Side-chain replacements in a nanobody designed against ribonuclease P protein

The target was the protein component of bacterial ribonuclease P, the enzyme that trims the 5′ leader from precursor tRNAs. Its sequence was: MREYSFPKSHRIKKRRDYIELSKSGNRIQDRYFIVLYKKNQLLGSRLGITVSKKVGGAVNRNRLKRIIREAYRLNRKHLTEHIDINIIVKKLASNIQFEIVLPSLKTILDRACEKK

The binder was a 126-residue nanobody, which started from this sequence: EVQLQASGGGLVQAGGSLRLSCAASGRTSDIYIFAWFRQAPGKEREFVTAIILDDGTTSYTDSVKGRFTISRDNAKNTVYLEMNSLKPEDTAVYYCATSSYYVADLYRRARYFKYWGQGTQVTVSS

This is the structural model for those sequences.
């Protein structure tokens, strides 16, 4: 169960932290995702995943969260900065499969860690 | 793995019009944003306009607003640039470029585009 290896210190839990990303975070997006991110002063990066009801029913939204967490886990080793990241799933991505999510997130996360 | 072919350039008198096109081939399912850049002799490549293919959102540099129009044909993986009321300062090689992602506030910088066409010359005589 891959989601059980994702400790609380690696997750954005508080609503105010999500709001801070929306207000002052940087934004990258592709066809499938809007990714809000900001450098943090913590001991590591933290992940949030936003999947609205417009994207699909509860079973599908949980499937999307599961595959996004796994793709993030595999890409986490390439993060060169400590960042808070909220991955927002677009409606077009409702049926997206892991083999598309993995390279999409790699590209976005590599860019998010690059110096301007 | 994405190839871009720009065309439609030429010589035109000031006040005239031209229509550029940029056709994409290869892995076009990964194309999210198209842009036109231009480069005059001895100058750096500068942003002209961009379009997000999925929703049609456009952006223009100030010097071309009201004169240039970017449009898309997603079925053909092609974008167009209609250039009206051309001025001698519009003389440049025009390049189309594309990326699979959009970086807010930074998408006008050439470094954020992975794939580039060969360019097409636009010359506006006075």
């Amino acid at each position: 169960m891959r989601e059980y290896s994702f400790p609380k210190s690696h997750r954005i839990k508080k609503r105010r932290d999500y709001i801070e990303l929306s207000k002052s975070g940087n934004r990258i997006q592709d066809r499938y995702f809007i990714v809000l991110y900001k450098k943090n002063q913590l001991l590591g990066s933290r992940l949030g995943i936003t999947v609205s009801k417009k994207v699909g029913g509860a079973v599908n939204r949980n499937r999307l969260k599961r595959i996004i967490r796994e793709a993030y886990r595999l890409n986490r080793k390439h993060l060169t900065e400590h960042i808070d990241i909220n991955i927002i799933v677009k409606k077009l991505a409702s049926n997206i499969q892991f083999e598309i999510v993995l390279p999409s997130l790699k590209t976005i996360l590599d860019r998010a860690c690059e110096k301007k | 793995e994405v190839q871009l072919q720009a065309s439609g350039g030429g010589l035109v008198q000031a006040g005239g019009s031209l229509r550029l096109s940029c056709a994409a081939s290869g892995r076009t399912s990964d194309i999210y944003i198209f842009a036109w850049f231009r480069q005059a002799p001895g100058k750096e490549r500068e942003f002209v306009t961009a379009i997000i293919l999925d929703d049609g959102t456009t952006s223009y540099t100030d010097s071309v607003k009201g004169r240039f129009t970017i449009s898309r044909d997603n079925a053909k993986n092609t974008v167009y640039l209609e250039m009206n009321s051309l001025k001698p300062e519009d003389t440049a090689v025009y390049y189309c470029a594309t990326s699979s992602y959009y970086v807010a506030d930074l998408y006008r910088r050439a470094r954020y585009f992975k794939y580039w066409g060969q360019g097409t010359q636009v010359t506006v005589s006075s």

The site on the target comprised a strand running from Asn26 to Gln29, the loop residues Asp30, Arg31 and Lys90, a helix bearing Thr107, Ile108 and Arg111, and the tail from Glu114 to Lys116. The nanobody approached it with its three binding loops, CDR1, CDR2 and CDR3. Residues are numbered sequentially along each chain, without an antibody numbering scheme. All structures and binding effects described here were computed, and only experiments could confirm them. Each trial altered the best design so far, called the parent, and was compared with it.

The first trial, D54S in CDR2, scored below the parent. The binder's Asp54 had formed a salt bridge with the target's Arg31, whereas serine kept no stable contact. A backbone hydrogen bond from the binder's Ile31 to the same arginine also disappeared. A short, neutral side chain probably could not replace the carboxylate beside this positive patch, and Asp54 stayed.

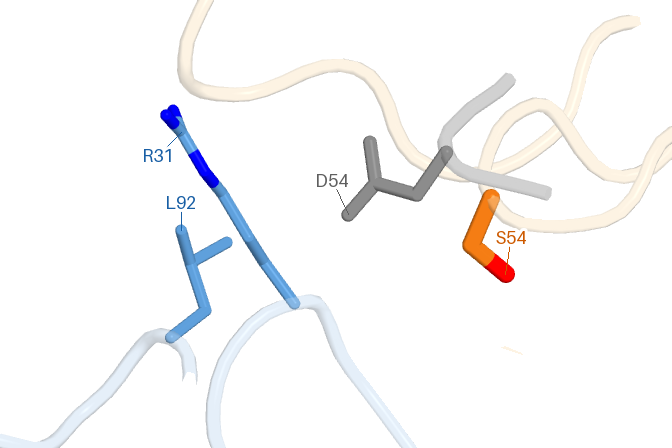
D54S is shown near the target's Arg31 and Leu92, with the old side chain in gray, the new one in orange and target residues in blue. Throughout, dashed lines are the polar contacts of just the one model drawn; the discussion ignores those that don't recur across predictions.

The Y101I replacement in CDR3 was expected to enhance affinity. The binder's tyrosine had rested against the target's Ile28, Thr107 and Arg111 and had hydrogen-bonded to that arginine. Isoleucine gave up the bond but kept all three packing partners. This suggested that a compact, branched hydrocarbon suited the surface between strand and helix better than a ring with a polar tip. The Ile101 design became the parent.

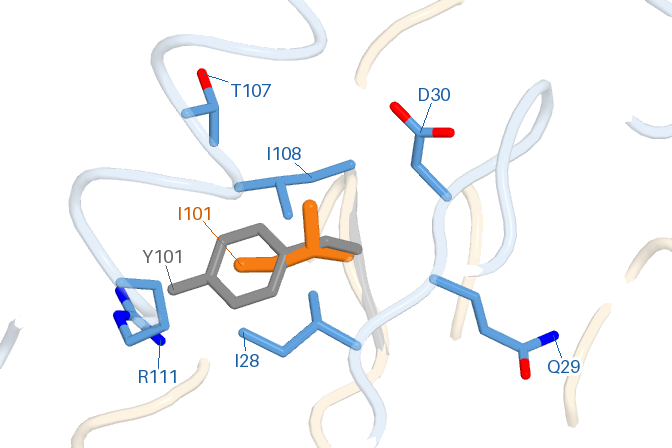
Y101I is shown with the target's Ile28, Gln29, Asp30, Thr107, Ile108 and Arg111.

Next door, Y102F left predicted affinity about the same. Both rings lay against the target's Gln29, and both residues made a main-chain hydrogen bond with it, so the tyrosine hydroxyl appeared dispensable. A backbone bond between the binder's Thr28 and the target's Arg31 was lost without evident cost. The parent kept Tyr102.

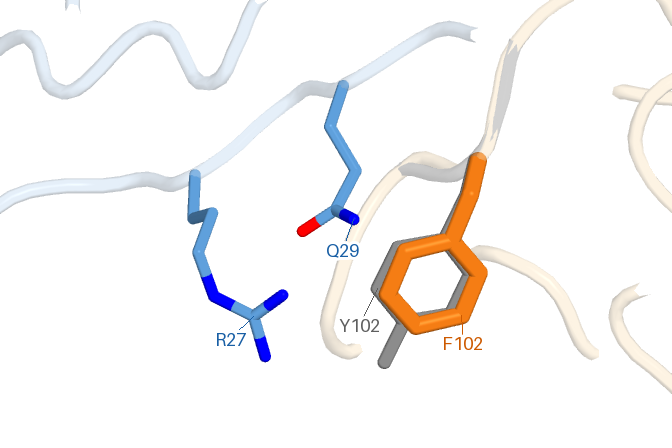
Y102F is shown beside the target's Arg27 and Gln29.

Trial 4 combined Y32S in CDR1 with S100D in CDR3 and came out far behind in the prediction. The binder's Tyr32 had hydrogen-bonded to the target's Gln29 and Lys90 while lying across Gln29, Asp30 and Arg31. The binder's Ser100 had only grazed those last three residues and Thr107. The altered nanobody could not be placed reliably on the target, so its contacts could not be read. Losing so well connected a ring was a plausible cause, but the trial could not separate the two replacements. Both were dropped.

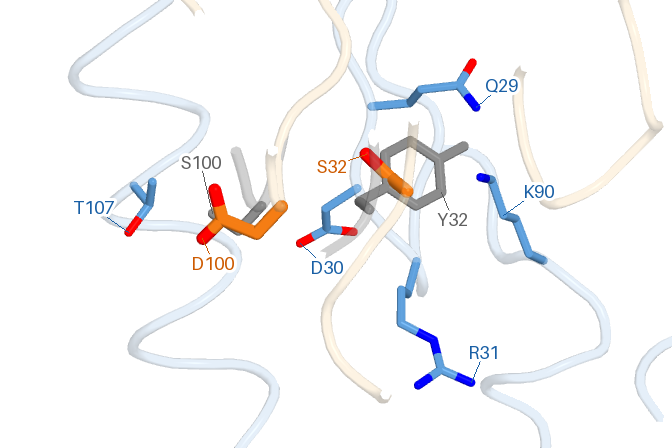
Y32S and S100D are shown with the target's Gln29, Asp30, Arg31, Lys90 and Thr107.

Pairing D54S with Y102F was expected to reduce affinity. The binder's Phe102 again preserved the contacts with the target's Gln29, while Ser54 again found no lasting partner. Because Y102F alone had been neutral on this parent, D54S was the likelier cause. The binder's Asp54 only brushed the target's Arg31 here, so its charge may have helped even without a close salt bridge. The parent was retained.

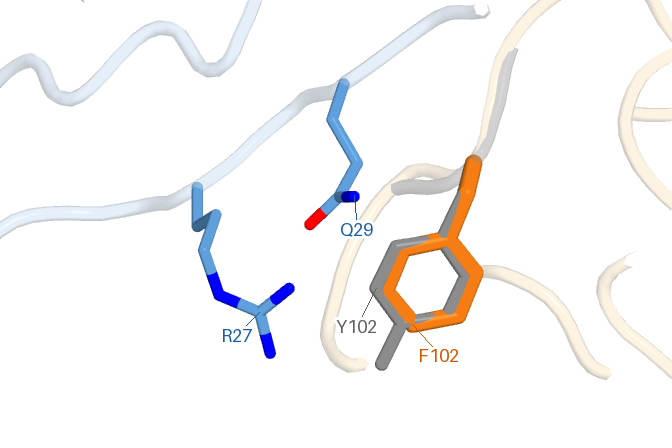
The Y102F replacement from this pair is shown with the target's Arg27 and Gln29.

With S100N, the design scored below the parent. Asparagine, like serine, made only glancing contact with the target's Gln29, Asp30, Arg31 and Thr107. Elsewhere, the binder's Asp54 gained a salt bridge with the target's Lys90, but the binder's Ile101 lost the target's Ile28, and its Thr28 lost the bond to Arg31. The larger side chain may have nudged neighbouring residues out of place, and Ser100 was kept.

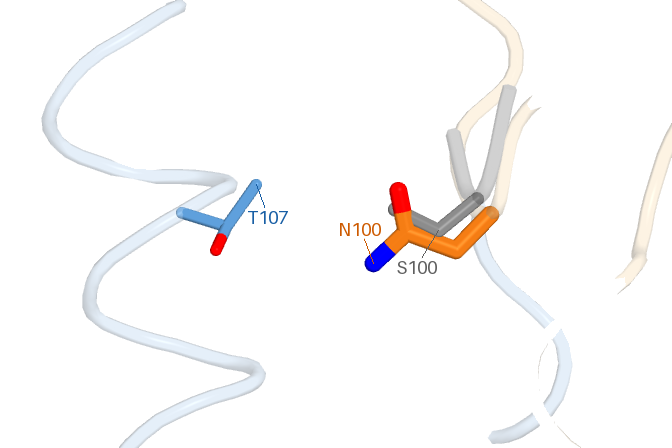
S100N is shown near the target's Thr107.

A104W, further along CDR3, was expected to reduce affinity sharply. The binder's Ala104 had sat against the target's Arg27 and shared a main-chain hydrogen bond with it. Tryptophan kept both interactions and added no partner. The only loss, the bond from the binder's Thr28 to the target's Arg31, had also occurred in a neutral trial, so the contacts did not explain the size of the drop. The rigid double ring may have been hard to accommodate, and it was discarded.

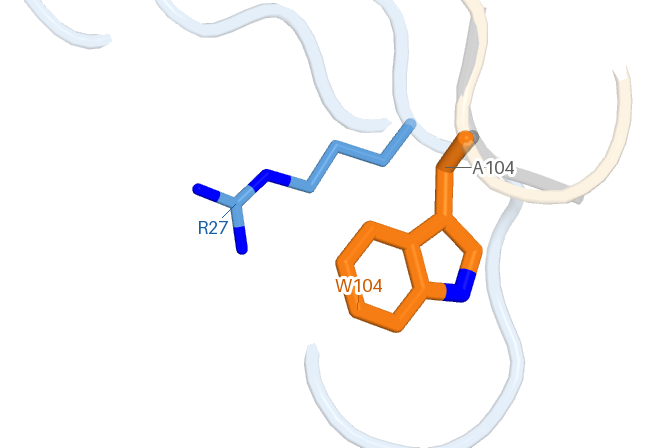
A104W is shown beside the target's Arg27.

Trial 8 introduced S100W and Y112W, both in CDR3, and scored far below the parent. The binder's Trp100 retained only a faint contact with the target's Asp30. At binder position 112, tyrosine had leaned on the target's Arg111, and tryptophan reached Glu114 as well. Meanwhile the binder's Thr28 and Ile31 both lost their backbone bonds to the target's Arg31. The added bulk may have disturbed how CDR1 was seated, although neither tryptophan could be singled out. Neither was kept.

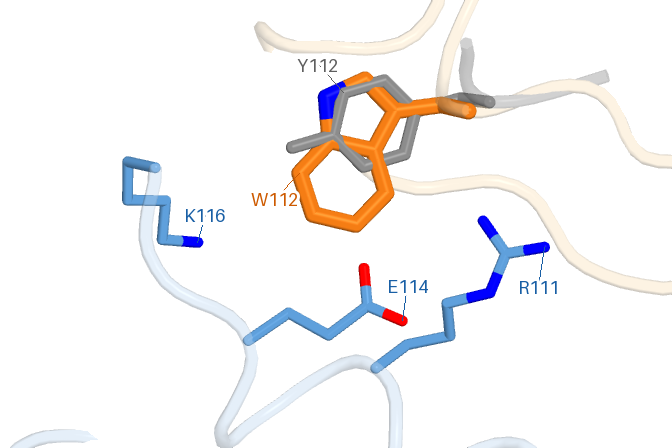
The Y112W replacement from this pair is shown with the target's Arg111, Glu114 and Lys116.

Y112A came out ahead in the prediction. Where the binder's tyrosine had pressed against the target's Arg111, alanine hardly reached it. No new contact accounted for the gain. One possibility was that a large ring crowded this edge of the interface, which would also fit the result with the tryptophan pair. Ala112 joined Ile101 in the new parent.

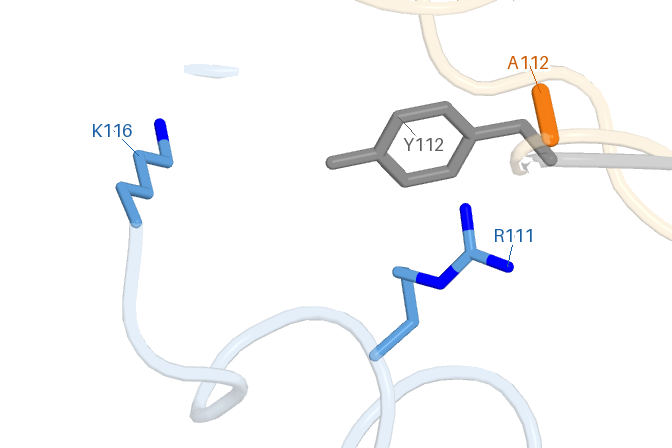
Y112A is shown with the target's Arg111 and Lys116.

In trial 10, D105E in CDR3 scored level with the parent. The binder's Asp105 had formed a salt bridge with the target's Lys116, while the longer glutamate only skimmed Lys116 and Asn26. The bridge therefore seemed to contribute little, as is common for charge pairs exposed to water. The replacement was not carried forward.

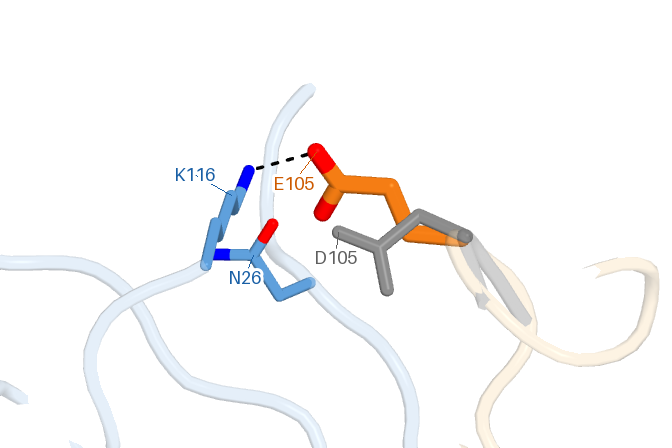
D105E is shown with the target's Asn26 and Lys116.

S29F in CDR1 made no clear difference to predicted affinity. The binder's Ser29 had been in marginal contact with the target's Arg31, and Phe29 bonded to it through the backbone, an interaction that needs no ring. The binder's own Arg111 also came close to the target's Arg111, bringing two positive charges together. These changes may have cancelled, or both may have been minor. Ser29 remained.

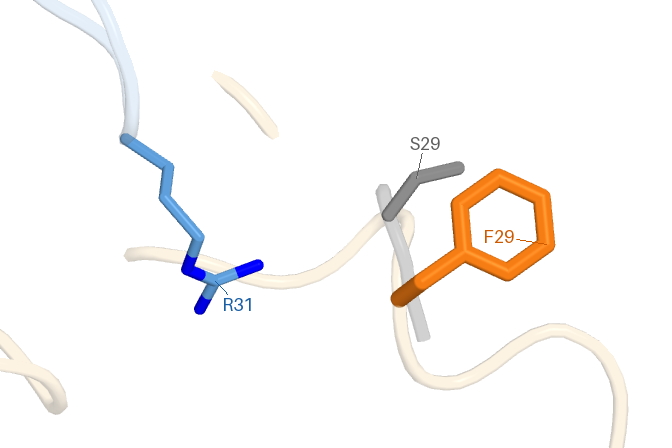
S29F is shown near the target's Arg31.

Together, A104E and D105Y were expected to enhance affinity. The binder's Glu104 kept alanine's main-chain bond and packing with the target's Arg27, and placed a negative charge near it, though no salt bridge appeared. The binder's Tyr105 exchanged the salt bridge to the target's Lys116 for packing against both Lys116 and Asn26. The binder's Leu106 also gained contact with the target's Arg111, while the two Arg111 side chains drew close. Charge complementarity and broader packing could each have helped, and the gain belonged to the pair. Both entered the parent.

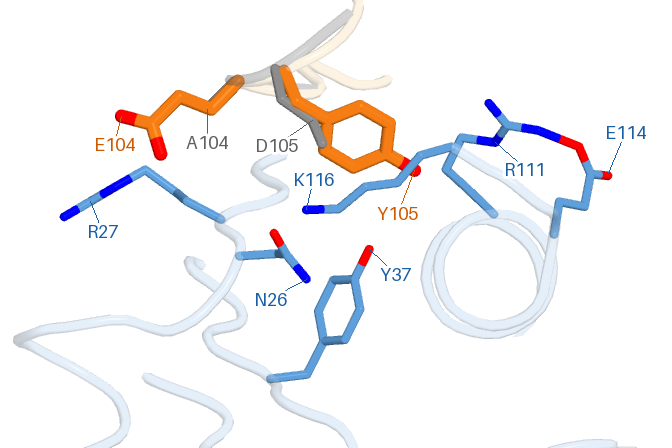
A104E and D105Y are shown with the target's Asn26, Arg27, Tyr37, Arg111, Glu114 and Lys116.

Trial 13 joined Y32L with Y105G and fell far behind in the prediction. The binder's Leu32 still lay against the target's Gln29 and Asp30, but it lost Arg31 and could not make tyrosine's hydrogen bonds to Gln29 and Lys90. Gly105, lacking a side chain, had no persistent contact. The binder's Ile31 lost its bond to the target's Arg31, and its Val103 and Leu106 came away from the target's Arg111. New contacts from the binder's Ser29, Asp54 and Ile101 did not compensate. Either missing ring could have driven the drop, and both tyrosines stayed.

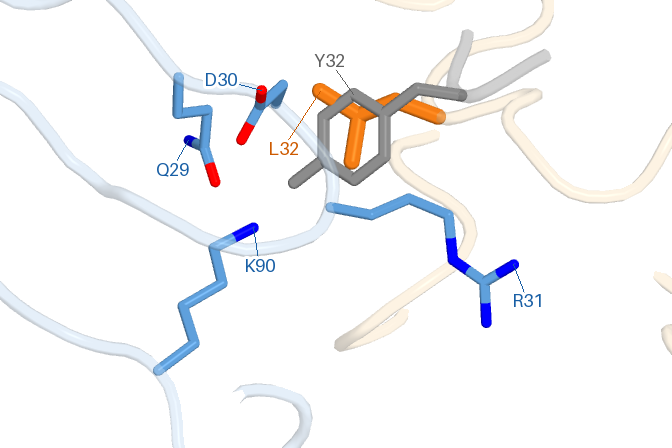
The Y32L replacement from this pair is shown with the target's Gln29, Asp30, Arg31 and Lys90.

On its own, S100D was expected to reduce affinity. The binder's serine had lightly touched the target's Gln29, Asp30 and Thr107, but aspartate grazed only Asp30, another acid. The binder's Asp54 switched from the target's Arg31 to Lys90, and its Ile101 traded the target's Arg111 for Ile108. The binder's Tyr105 left the target's Asn26 and bonded to the backbone of Arg111. Charge repulsion may have contributed, but neutral asparagine had also scored lower, making limited room the more general inference. Ser100 was retained.

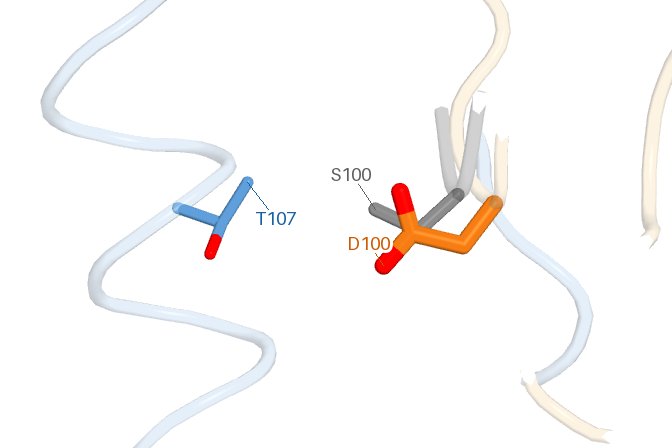
S100D is shown near the target's Thr107.

The charge reversal E104K scored below the parent. The binder's lysine preserved the main-chain bond and packing with the target's Arg27, but set a positive charge beside it. Once more the binder's Asp54 moved from the target's Arg31 to Lys90, while its Ile101 lost the target's Arg111 and its Tyr105 lost Asn26. Since every residue tried at position 104 kept the backbone bond, the differences probably came from side-chain charge and bulk. Glu104 stayed.

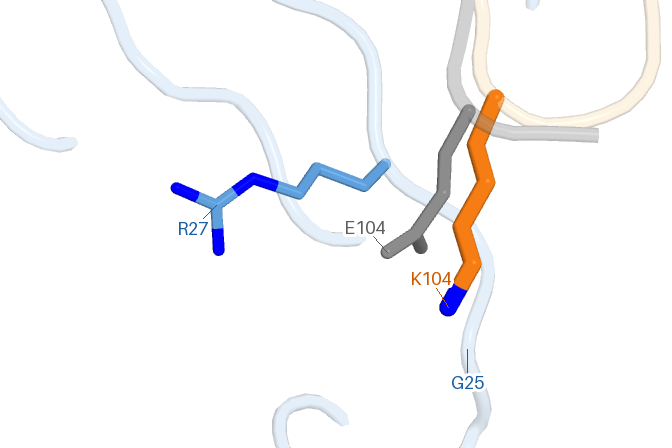
E104K is shown with the target's Gly25 and Arg27.

T28Q in CDR1 came out even with the parent in the prediction. Threonine and glutamine both hydrogen-bonded to the target's Arg31 through the binder's backbone, which probably explained why the side chain mattered so little. Thr28 was left in place.

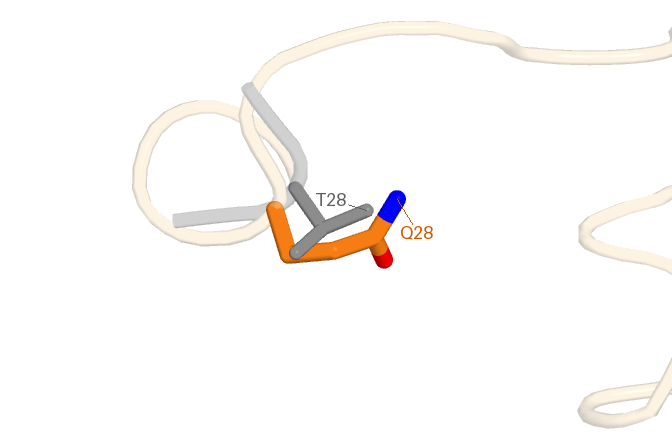
T28Q is shown with no target residue near enough to be drawn.

The best design overall was the one from trial 12, carrying Y101I, A104E, D105Y and Y112A. It scored far above the starting nanobody, and its interface was modelled with confidence. Its sequence was: EVQLQASGGGLVQAGGSLRLSCAASGRTSDIYIFAWFRQAPGKEREFVTAIILDDGTTSYTDSVKGRFTISRDNAKNTVYLEMNSLKPEDTAVYYCATSSIYVEYLYRRARAFKYWGQGTQVTVSS

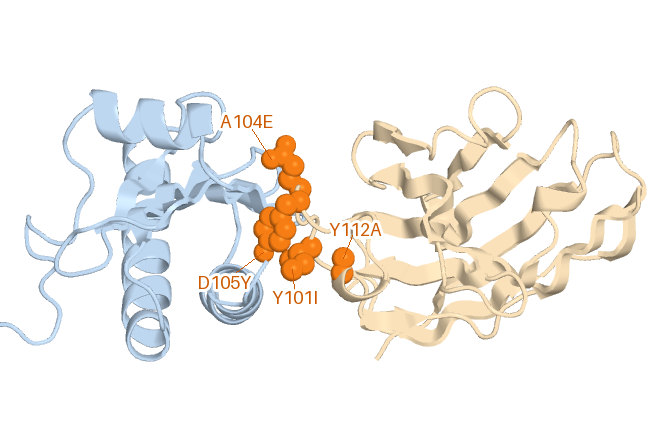
The whole final complex is shown with the target in pale blue, the binder in pale orange and the side chains that differ from the start as orange spheres.

Overall, the predictions favored a CDR3 that paired with the target's strand, through main-chain bonds from binder positions 102 and 104 to Gln29 and Arg27. Either tyrosine or phenylalanine served at 102. Isoleucine at 101, alongside Val103 and Leu106, supplied hydrophobic cover for the surface formed by the target's Ile28, Thr107 and Arg111. Glutamate at binder position 104 and tyrosine at 105 were favored as a pair, facing the target's Arg27, Asn26 and Lys116. In the other loops, the predictions favored Asp54 near the target's Arg31 and supported keeping Tyr32 between Gln29 and Lys90, although that tyrosine was never replaced alone.

The predictions also favored small residues at two binder positions, serine at 100 and alanine at 112, while 28 and 29 tolerated the replacements tried. The changes to avoid were enlarging position 100, placing tryptophan or lysine at 104, exchanging the acid at 54 for serine, and removing the rings at 32 and 105 together.